# Fitting an antibody Fv to a charged helical surface

The chemical problem at this site was how to cover a surface where acidic and basic side chains sit side by side, with leucines and prolines scattered among them. A binder charge that suits one neighbour may repel the next, and burying any charge costs it some of its water. The surface is made of helices and connecting loops in a kinesin light chain-like protein from Astrocoeniina.

Target sequence, possibly a single domain: MGDLKKAKHCHERALDVRLEKLGPEHVNVAVSYNNLGLVHQHQGDLKQAKDYHERALDVRLKKLEPEHVDVPSSYNNLGTVHEQLGDLKQAKDCHERALDVRLKKLGPEHVDVPISYNNLGVVHKQLAG

Starting Fv: VH: QVQLVQSGAEVKKPGSSVKVSCKASGYKLTYYDIHWVRQAPGQGLEWMGWIDPYDDDTQYNEKFKGRVTITADKSTSTAYMELSSLRSEDTAVYYCARIDFKKAYWGQGTTVTVSS VL: DIQMTQSPSSLSASVGDRVTITCKASQNIGKGVAWYQQKPGKAPKSLISSFGYRASGVPSRFSGSGSGTDFTLTISSLQPEDFATYFCQQRYSRRYTFGQGTKVEIK

Computed backbone of the complex, before any changes:
């Protein structure tokens, strides 16, 4: 029995409890959406992963300031899903959005900024052919 | 089945206050924010503020901060917006709204007329 | 605050025409734009939510596109019931802001 199947089951249970106790627009529900997005990415269920990451971003934008560290994290995760789907223009836009927020809020010397530059580098290489 | 039903039209004098109600049905009020948006005659939509009825957290447009108070009553599933120190330029239709991932639900609007 | 600048402010078109309305954000908002239709005397009605999702019950002739700062609402074949004012809304910040509106008049 794969650990990924067990991870998915645990995250689904957490989501169910959080939806019932907290409601669909709580930040802890966004954490569950994010975790399920990552599991579905690993399983190759990329359209489902995209939906979960979009839902996480929607909640985070409603409940957090746009500069909160979880916001560019969601853009990063969406960018990675778009890359795996072959939607390279969309992947670029997502990673640029994450980089822009990190530069404005954290500054060019922050350790999270290289993560966004690396992601953009990968996408630009793929766009070049 | 989600509905937001607002209180009726009001005519007010300058300097007074108005309190508009927004009764939510078809869902648990604490699950979603309620936003207040107004529209002056012939004008666009202007966001006033939001409340999270789960914990009563609020945020207001700076233009209205100090004059607007948004509250919620979980027991009656009703949100309220109170605007004080009314001026003639506050004449508008006031809407409550619930904004979801794929759709927004709007109240029918409450016309507030401020005249001397 | 994020300013949404909508164009044109009004337009006239014939039934069957393809209509486009644009909205420009003052900063990069990703795909965080929504579109509303408002008929005289009525509340706004959802057309398109963030990420281009069409609200339930909205005809497929309505679509939203764009990312970053430039966004477009398209009506692929204008119908008589599409006479209305259309608004964009940014959904990037929960301090919502709206475009000033585009009035669509049918010739």
């Amino acid at each position: 029995m794969g650990d990924l199947k067990k991870a998915k089951h645990c995250h689904e249970r957490a989501l169910d409890v959080r939806l019932e106790k907290l409601g669909p627009e709580h930040v802890n529900v966004a954490v569950s959406y994010n975790n399920l997005g990552l599991v579905h990415q690993h399983q190759g269920d990329l359209k489902q992963a995209k939906d979960y990451h979009e839902r996480a971003l929607d909640v985070r934008l409603k409940k957090l300031e746009p500069e909160h560290v979880d916001v560019p994290s969601s853009y990063n995760n969406l960018g990675t899903v778009h890359e795996q789907l072959g939607d390279l223009k969309q992947a670029k836009d997502c990673h640029e959005r994450a980089l822009d927020v990190r530069l404005k809020k954290l500054g060019p010397e922050h350790v999270d900024v290289p993560i966004s530059y690396n992601n953009l580098g990968v996408v630009h290489k793929q766009l070049a052919g | 089945q989600v509905q937001l039903v607002q209180s009726g039209a009001e005519v007010k004098k300058p300097g007074s206050s108005v309190k508009v109600s927004c009764k939510a049905s078809g869902y648990k009020l604490t699950y979603y924010d309620i936003h207040w948006v107004r529209q002056a005659p012939g004008q666009g939509l202007e966001w006033m503020g939001w409340i999270d009825p789960y914990d009563d957290d609020t945020q207001y447009n700076e233009k209205f901060k100090g004059r607007v108070t948004i509250t919620a009553d979980k027991s009656t599933s009703t949100a309220y917006m109170e605007l004080s120190s009314l001026r003639s330029e506050d004449t508008a239709v006031y809407y409550c709204a619930r904004i979801d991932f794929k759709k927004a639900y709007w109240g029918q609007g409450t016309t507030v007329t401020v005249s001397s | 605050d994020i300013q949404m600048t909508q164009s044109p402010s009004s337009l006239s078109a014939s039934v069957g025409d393809r209509v486009t309305i644009t909205c420009k954000a003052s900063q990069n908002i990703g795909k965080g734009v929504a579109w509303y239709q408002q008929k005289p005397g009525k509340a706004p009605k959802s057309l398109i939510s963030s990420f281009g999702y069409r609200a339930s019950g909205v005809p497929s002739r309505f679509s939203g596109s764009g990312s970053g700062t430039d966004f477009t609402l398209t009506i692929s074949s204008l119908q008589p019931e599409d006479f209305a004012t259309y608004f964009c809304q940014q959904r990037y910040s929960r301090r919502y802001t709206f475009g000033q509106g585009t009035k669509v008049e049918i010739k």

All structures, and all verdicts on whether binding rose, fell or held, came from computation rather than measurement. Binder residues carry H: or L: for the heavy or light chain, target residues have no prefix, and numbering is sequential along each chain. Each candidate was built from, and compared with, the best design so far, called the reference.

In the starting model, CDR-H1 lay against the target loop from G23 to E25, while H:D33 and H:D52 paired with K63. CDR-H3 and CDR-L2 met the helix bearing E54, and CDR-L3 reached from L61 across to R97.

## 1. L:Y96->F

This substitution removed the hydroxyl from a CDR-L3 tyrosine that only grazed K62. With it in place, predicted binding fell. The candidate could not be placed reliably on the target, so the contacts offered no explanation, though the hydroxyl may have helped organize the binder's own loops.

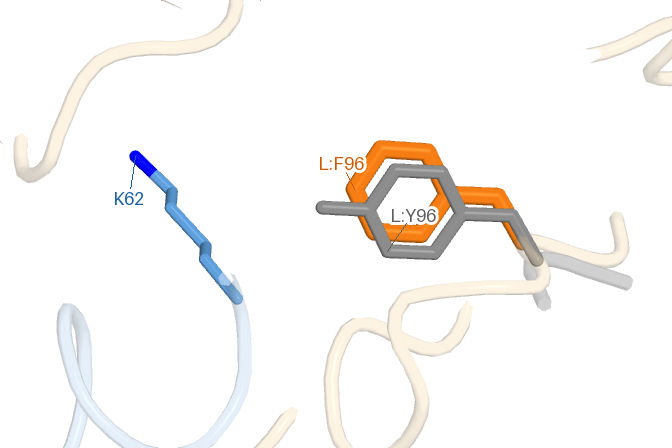
L:Y96->F beside K62, with the old side chain in gray, the new one in orange and target residues in blue. In every panel, a dashed line is a polar contact in that particular model; some don't hold up in repeat predictions, and the text doesn't count them.

## 2. L:Q27->R

L:Q27, in CDR-L1, had no persistent contact with the target. Our model suggested that arginine here hindered recognition. No trustworthy complex emerged, and repulsion from nearby basic residues such as R97 remained only a guess.

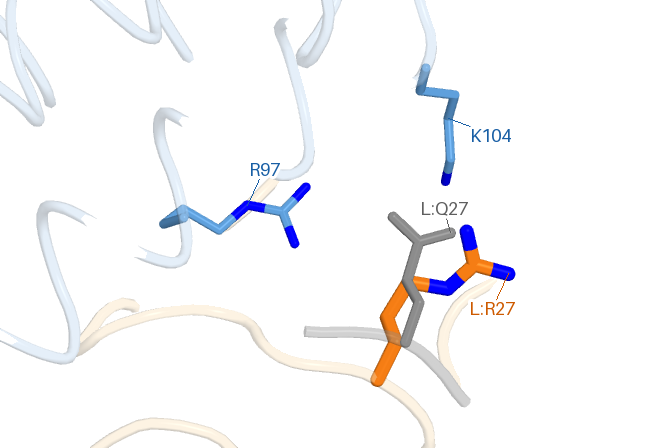
L:Q27->R with target residues R97 and K104.

## 3. H:D33->E

H:D33, in CDR-H1, formed a salt bridge with K63 while lying near the acidic E25. What lengthening it by a methylene did, basically, was reduce predicted binding. The new geometry was uncertain, but since the charge was unchanged, the reach of the carboxylate probably mattered.

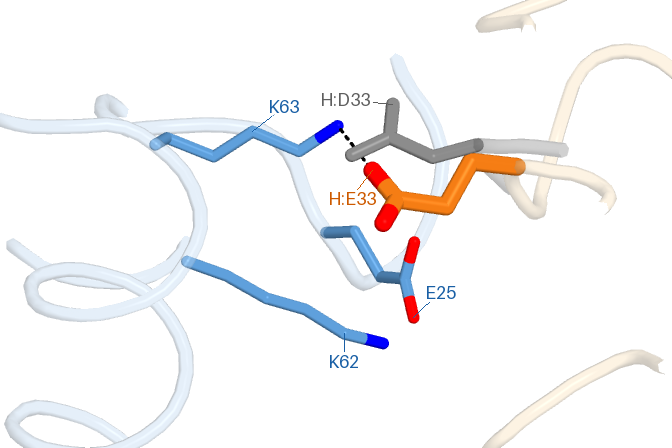
H:D33->E with E25, K62 and K63.

## 4. H:D100->Y/L:K31->L

Two charges were removed together. H:D100 in CDR-H3 had sat near the like charge of E25, and L:K31 in CDR-L1 had rested against Q90 and hydrogen-bonded to it. Relative to the reference, computed binding deteriorated sharply. With no dependable structure of the complex, this candidate alone could not say which substitution was responsible.

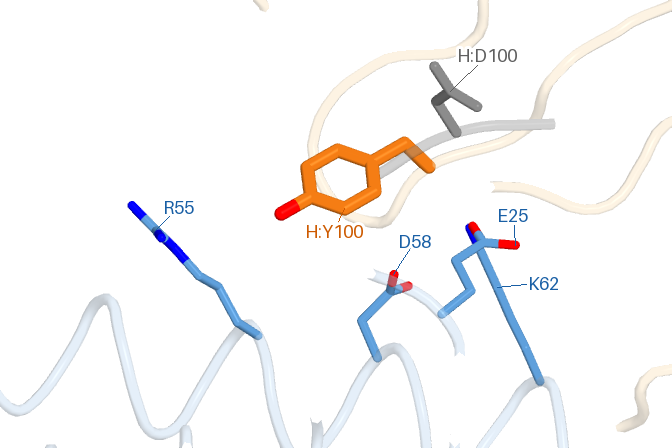
H:D100->Y with E25, R55, D58 and K62.

## 5. L:K31->L

Here the leucine went in alone, replacing the lysine that engaged Q90. Judged against the reference, this candidate's predicted hold on the target was far firmer, and it became the new reference.

The leucine settled against C94. Elsewhere, framework residue L:S67 met D93 and L:S93 met P66, while L:Y92 lost touch with L61. A compact hydrophobic side chain probably suited this patch better than a flexible, charged one, even at the price of a hydrogen bond. The result also implicated H:D100->Y in the previous loss, since nothing else distinguished the two candidates.

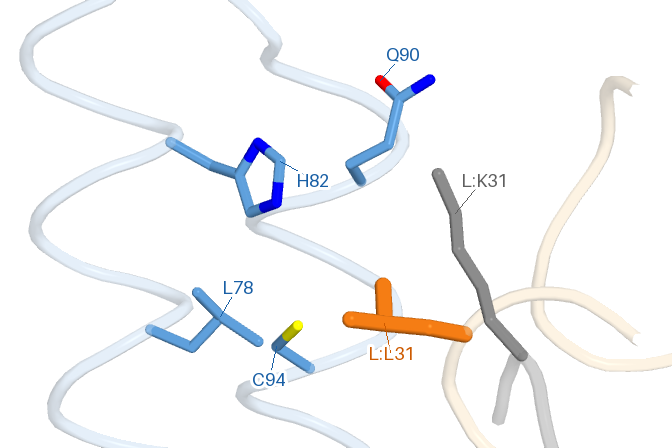
L:K31->L with L78, H82, Q90 and C94.

## 6. H:D52->F/L:S93->D

H:D52 in CDR-H2 made a salt bridge with K63, and L:S93 in CDR-L3 leaned on P66. Next to the reference, the double substitution was predicted to bind worse.

The phenylalanine lay against K63 without compensating its charge, and the new aspartate only brushed L61 and P66. The heavy chain gained contacts with L22 and E25, but H:F101 left R55 and L:L31 left C94. Losing the salt bridge was a plausible cause, although the two substitutions were never separated.

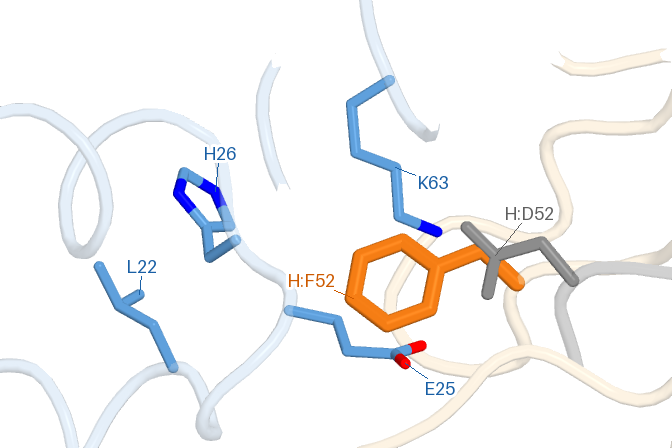
H:D52->F with L22, E25, H26 and K63.

## 7. H:F101->Y

The ring of H:F101, in CDR-H3, lay across E54, R55 and D58. With tyrosine in its place, modelled binding fell.

The tyrosine hydrogen-bonded to D51 and R55 but no longer packed against E54, and H:K102 gained a salt bridge with D51. Meanwhile L:S93 lost P66, and L:R94 approached the like charge of K63. The new polar bonds may not have repaid the cost of desolvation and these shifts.

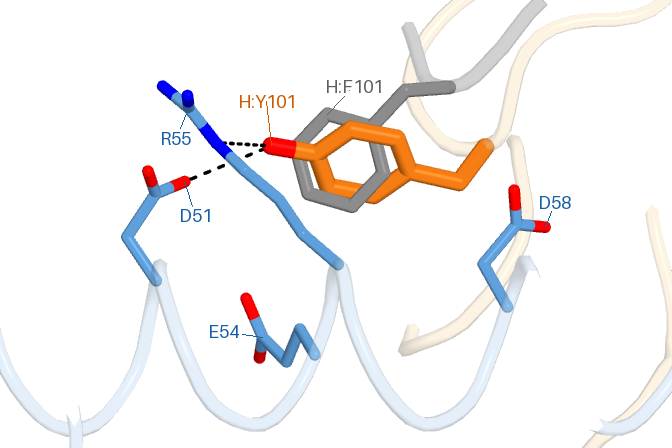
H:F101->Y with D51, E54, R55 and D58.

## 8. H:Y32->E/H:F101->L

This candidate replaced two aromatics: H:Y32, which covered P24 and E25 from CDR-H1, and H:F101, on E54, R55 and D58. Our model suggested that the pair severely hindered recognition, and it gave no convincing binding mode. Glutamate might be repelled by E25, and leucine offers less flat surface than phenylalanine, but the blame could not be apportioned.

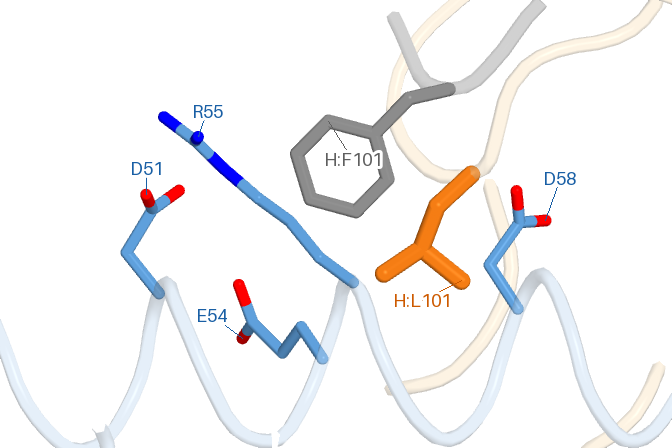
H:F101->L with D51, E54, R55 and D58.

## 9. L:R91->F

L:R91, in CDR-L3, made only glancing contact with L61. The net effect of phenylalanine was to reduce predicted binding. The ring did pack against L61, which looked like a sensible hydrophobic match, so the contacts did not explain the loss.

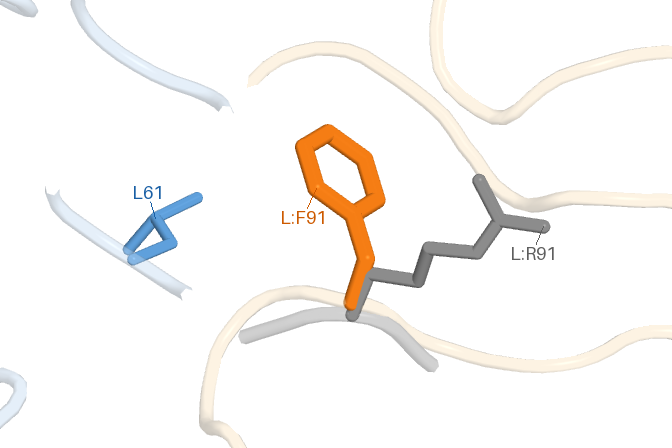
L:R91->F beside L61.

## 10. L:Y53->L

L:Y53, in CDR-L2, both lay against E54 and hydrogen-bonded to it. For the leucine candidate, computed binding deteriorated relative to the reference. Leucine scarcely reached E54, and its side chain cannot donate a hydrogen bond, so the lost length and hydroxyl were the likely causes.

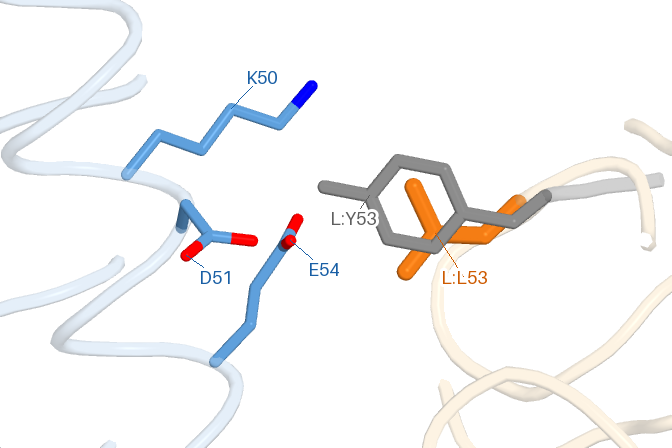
L:Y53->L with K50, D51 and E54.

## 11. L:N28->Q

In the reference, L:N28 of CDR-L1 skimmed D93, E96 and R97. With the longer amide, the predicted hold on the target was neither appreciably firmer nor looser, and the reference was kept. Glutamine just grazed R97, and L:S93 came away from P66. One marginal amide contact had apparently been traded for another.

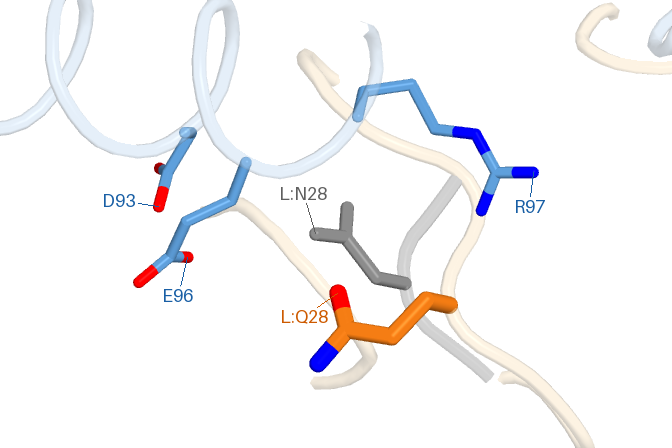
L:N28->Q with D93, E96 and R97.

## 12. H:Y54->K/H:I99->F

H:Y54 in CDR-H2 had no lasting target contact, and H:I99 in CDR-H3 made a backbone hydrogen bond to K62. Next to the reference, this candidate was predicted to bind better, and both substitutions were carried forward.

The lysine likewise found no stable partner, and the phenylalanine kept the backbone bond. The differences appeared in CDR-L3: L:Y92 regained L61, L:S93 lost P66, and L:R91 and L:R94 came near the like charges of K62 and K63, respectively. The benefit may therefore have been indirect, through the seating of the loops, and neither substitution could be credited alone.

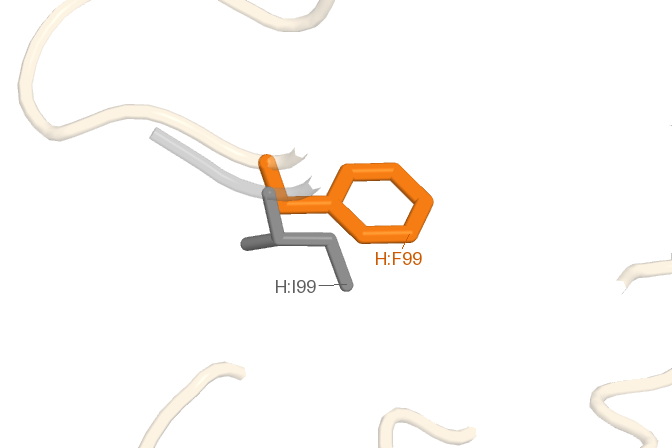
H:I99->F, with no target residue near enough to be drawn.

## 13. H:F101->Y

Tyrosine was tried again in the new reference, where H:F101 still spanned E54, R55 and D58. With it in place, predicted binding stayed about level, and phenylalanine was retained.

This time the ring kept its packing while the residue hydrogen-bonded to D51 and E54. Preserved packing may explain why it was tolerated here and not in candidate 7. In neither background did the hydroxyl bring a net gain.

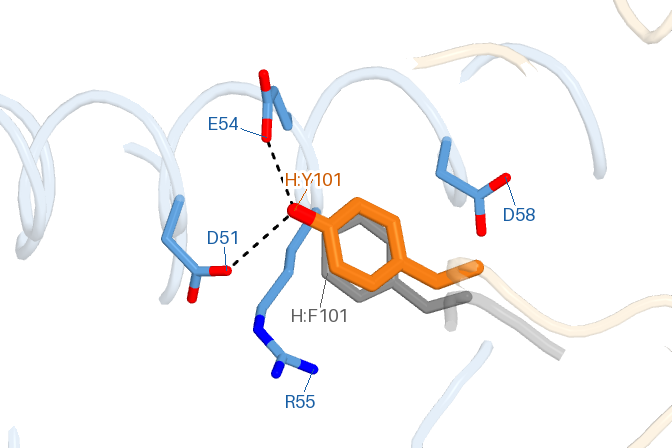
H:F101->Y among D51, E54, R55 and D58.

## 14. L:R91->F

L:R91 now sat near the positive charge of K62. What phenylalanine did, basically, was leave computed binding as it was, so the reference stood.

The ring only brushed L61, and L:I29 gained a backbone hydrogen bond to Y75. Relief of repulsion may have offset whatever the substitution cost in candidate 9, though that cost remained unexplained.

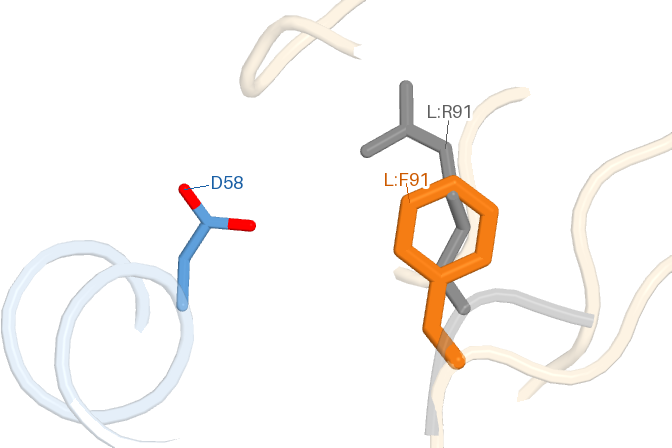
L:R91->F with target residue D58.

## 15. L:Y53->L

In this reference too, L:Y53 packed against E54 and hydrogen-bonded to it. With leucine there, modelled binding again deteriorated. The shorter side chain hardly met E54, and L:L31 lost its contact with C94. A similar loss in two backgrounds strengthened the inference that the pairing of tyrosine with glutamate mattered.

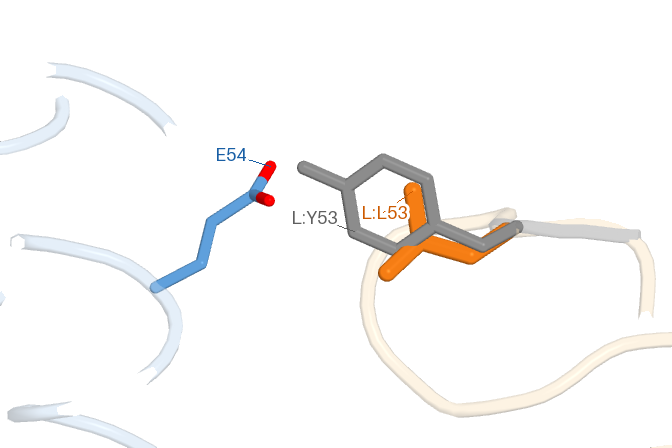
L:Y53->L beside E54, with the old binder superimposed on the new pose.

## 16. H:Y32->R

H:Y32, whose ring rested on P24 and E25, was now changed alone. Judged against the reference, the arginine candidate's predicted hold was far looser, and its position on the target was unresolved.

Arginine might have been expected to pair with E25. Yet candidates with either charge here fared badly, the glutamate admittedly alongside a second substitution. That suggested the position's value lay in setting a ring against the proline.

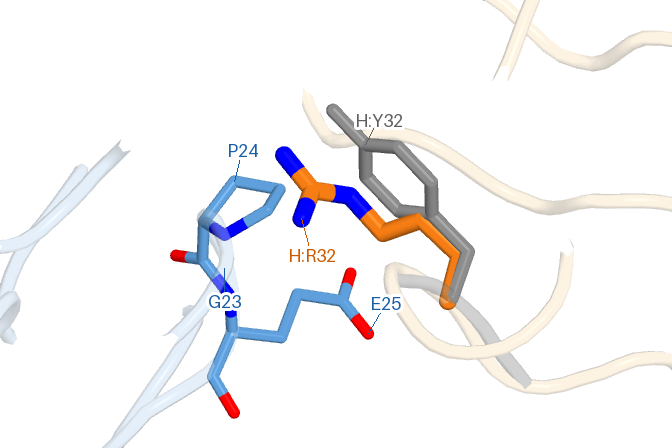
H:Y32->R with G23, P24 and E25, the variant superimposed on the earlier design's pose.

## 17. L:G32->P

L:G32 followed L:L31 in CDR-L1 and made no consistent contact with the target. Our model suggested that proline here enhanced recognition, and the candidate became the reference.

The proline had no steady contact either, but L:N28 now hydrogen-bonded to R97, and backbone hydrogen bonds formed from L:G30 to Y75 and from H:D33 to E25. L:L31 lost C94 and lay against L61. Proline restricts a backbone that glycine leaves free, so it probably held CDR-L1 in a shape that presented its neighbours well.

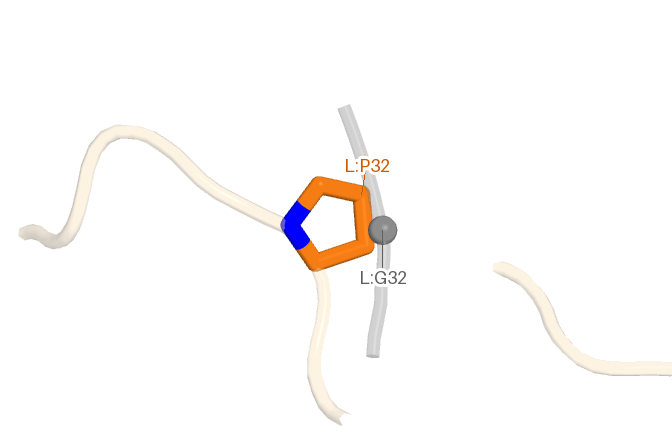
L:G32->P, with no target residue within drawing distance.

## The final design and what the predictions favor

The best design was candidate 17, carrying H:Y54->K/H:I99->F/L:K31->L/L:G32->P. It was predicted to bind far better than the starting Fv, and its interface was modelled with confidence.

Final Fv: VH: QVQLVQSGAEVKKPGSSVKVSCKASGYKLTYYDIHWVRQAPGQGLEWMGWIDPKDDDTQYNEKFKGRVTITADKSTSTAYMELSSLRSEDTAVYYCARFDFKKAYWGQGTTVTVSS VL: DIQMTQSPSSLSASVGDRVTITCKASQNIGLPVAWYQQKPGKAPKSLISSFGYRASGVPSRFSGSGSGTDFTLTISSLQPEDFATYFCQQRYSRRYTFGQGTKVEIK

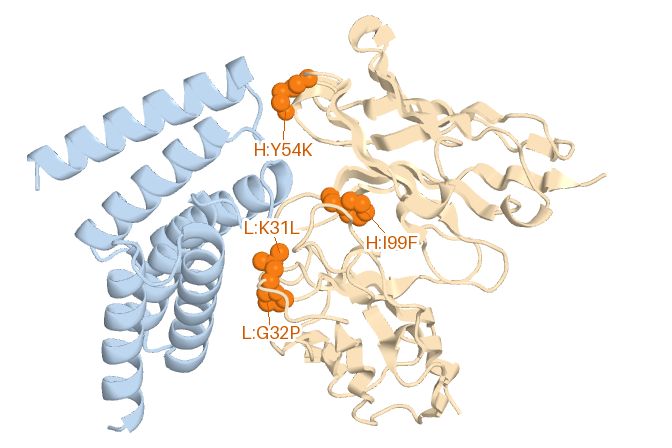
The whole final complex, with the target in pale blue, the binder in pale orange and side chains that differ from the start as orange spheres.

The predictions favored a binder that laid aromatic rings over this charged surface: H:Y32 on P24 and E25, H:F101 across E54, R55 and D58, and L:Y53 with its hydrogen bond to E54. Tyrosine at H:101 was at best equivalent. Short acidic side chains at H:33 and, less certainly, H:52 suited K63. H:Y31, L:F51, L:Y92 and L:R94 also carried the modelled interface, but were never varied.

The clearest gains came in CDR-L1, from a hydrophobic leucine at L:31 and a backbone-constraining proline at L:32. Lysine at H:54 and phenylalanine at H:99 were supported only as a pair.

The predictions argued against a charge at H:32, leucine at L:53, a longer acid at H:33, arginine at L:27 and loss of the hydroxyl at L:96. They also gave no reason to remove a residue merely because it lay near a like charge, since tyrosine at H:100 was very costly and phenylalanine at L:91 never helped. Overall, they favored keeping the existing rings and salt bridges while adjusting the loops that present them.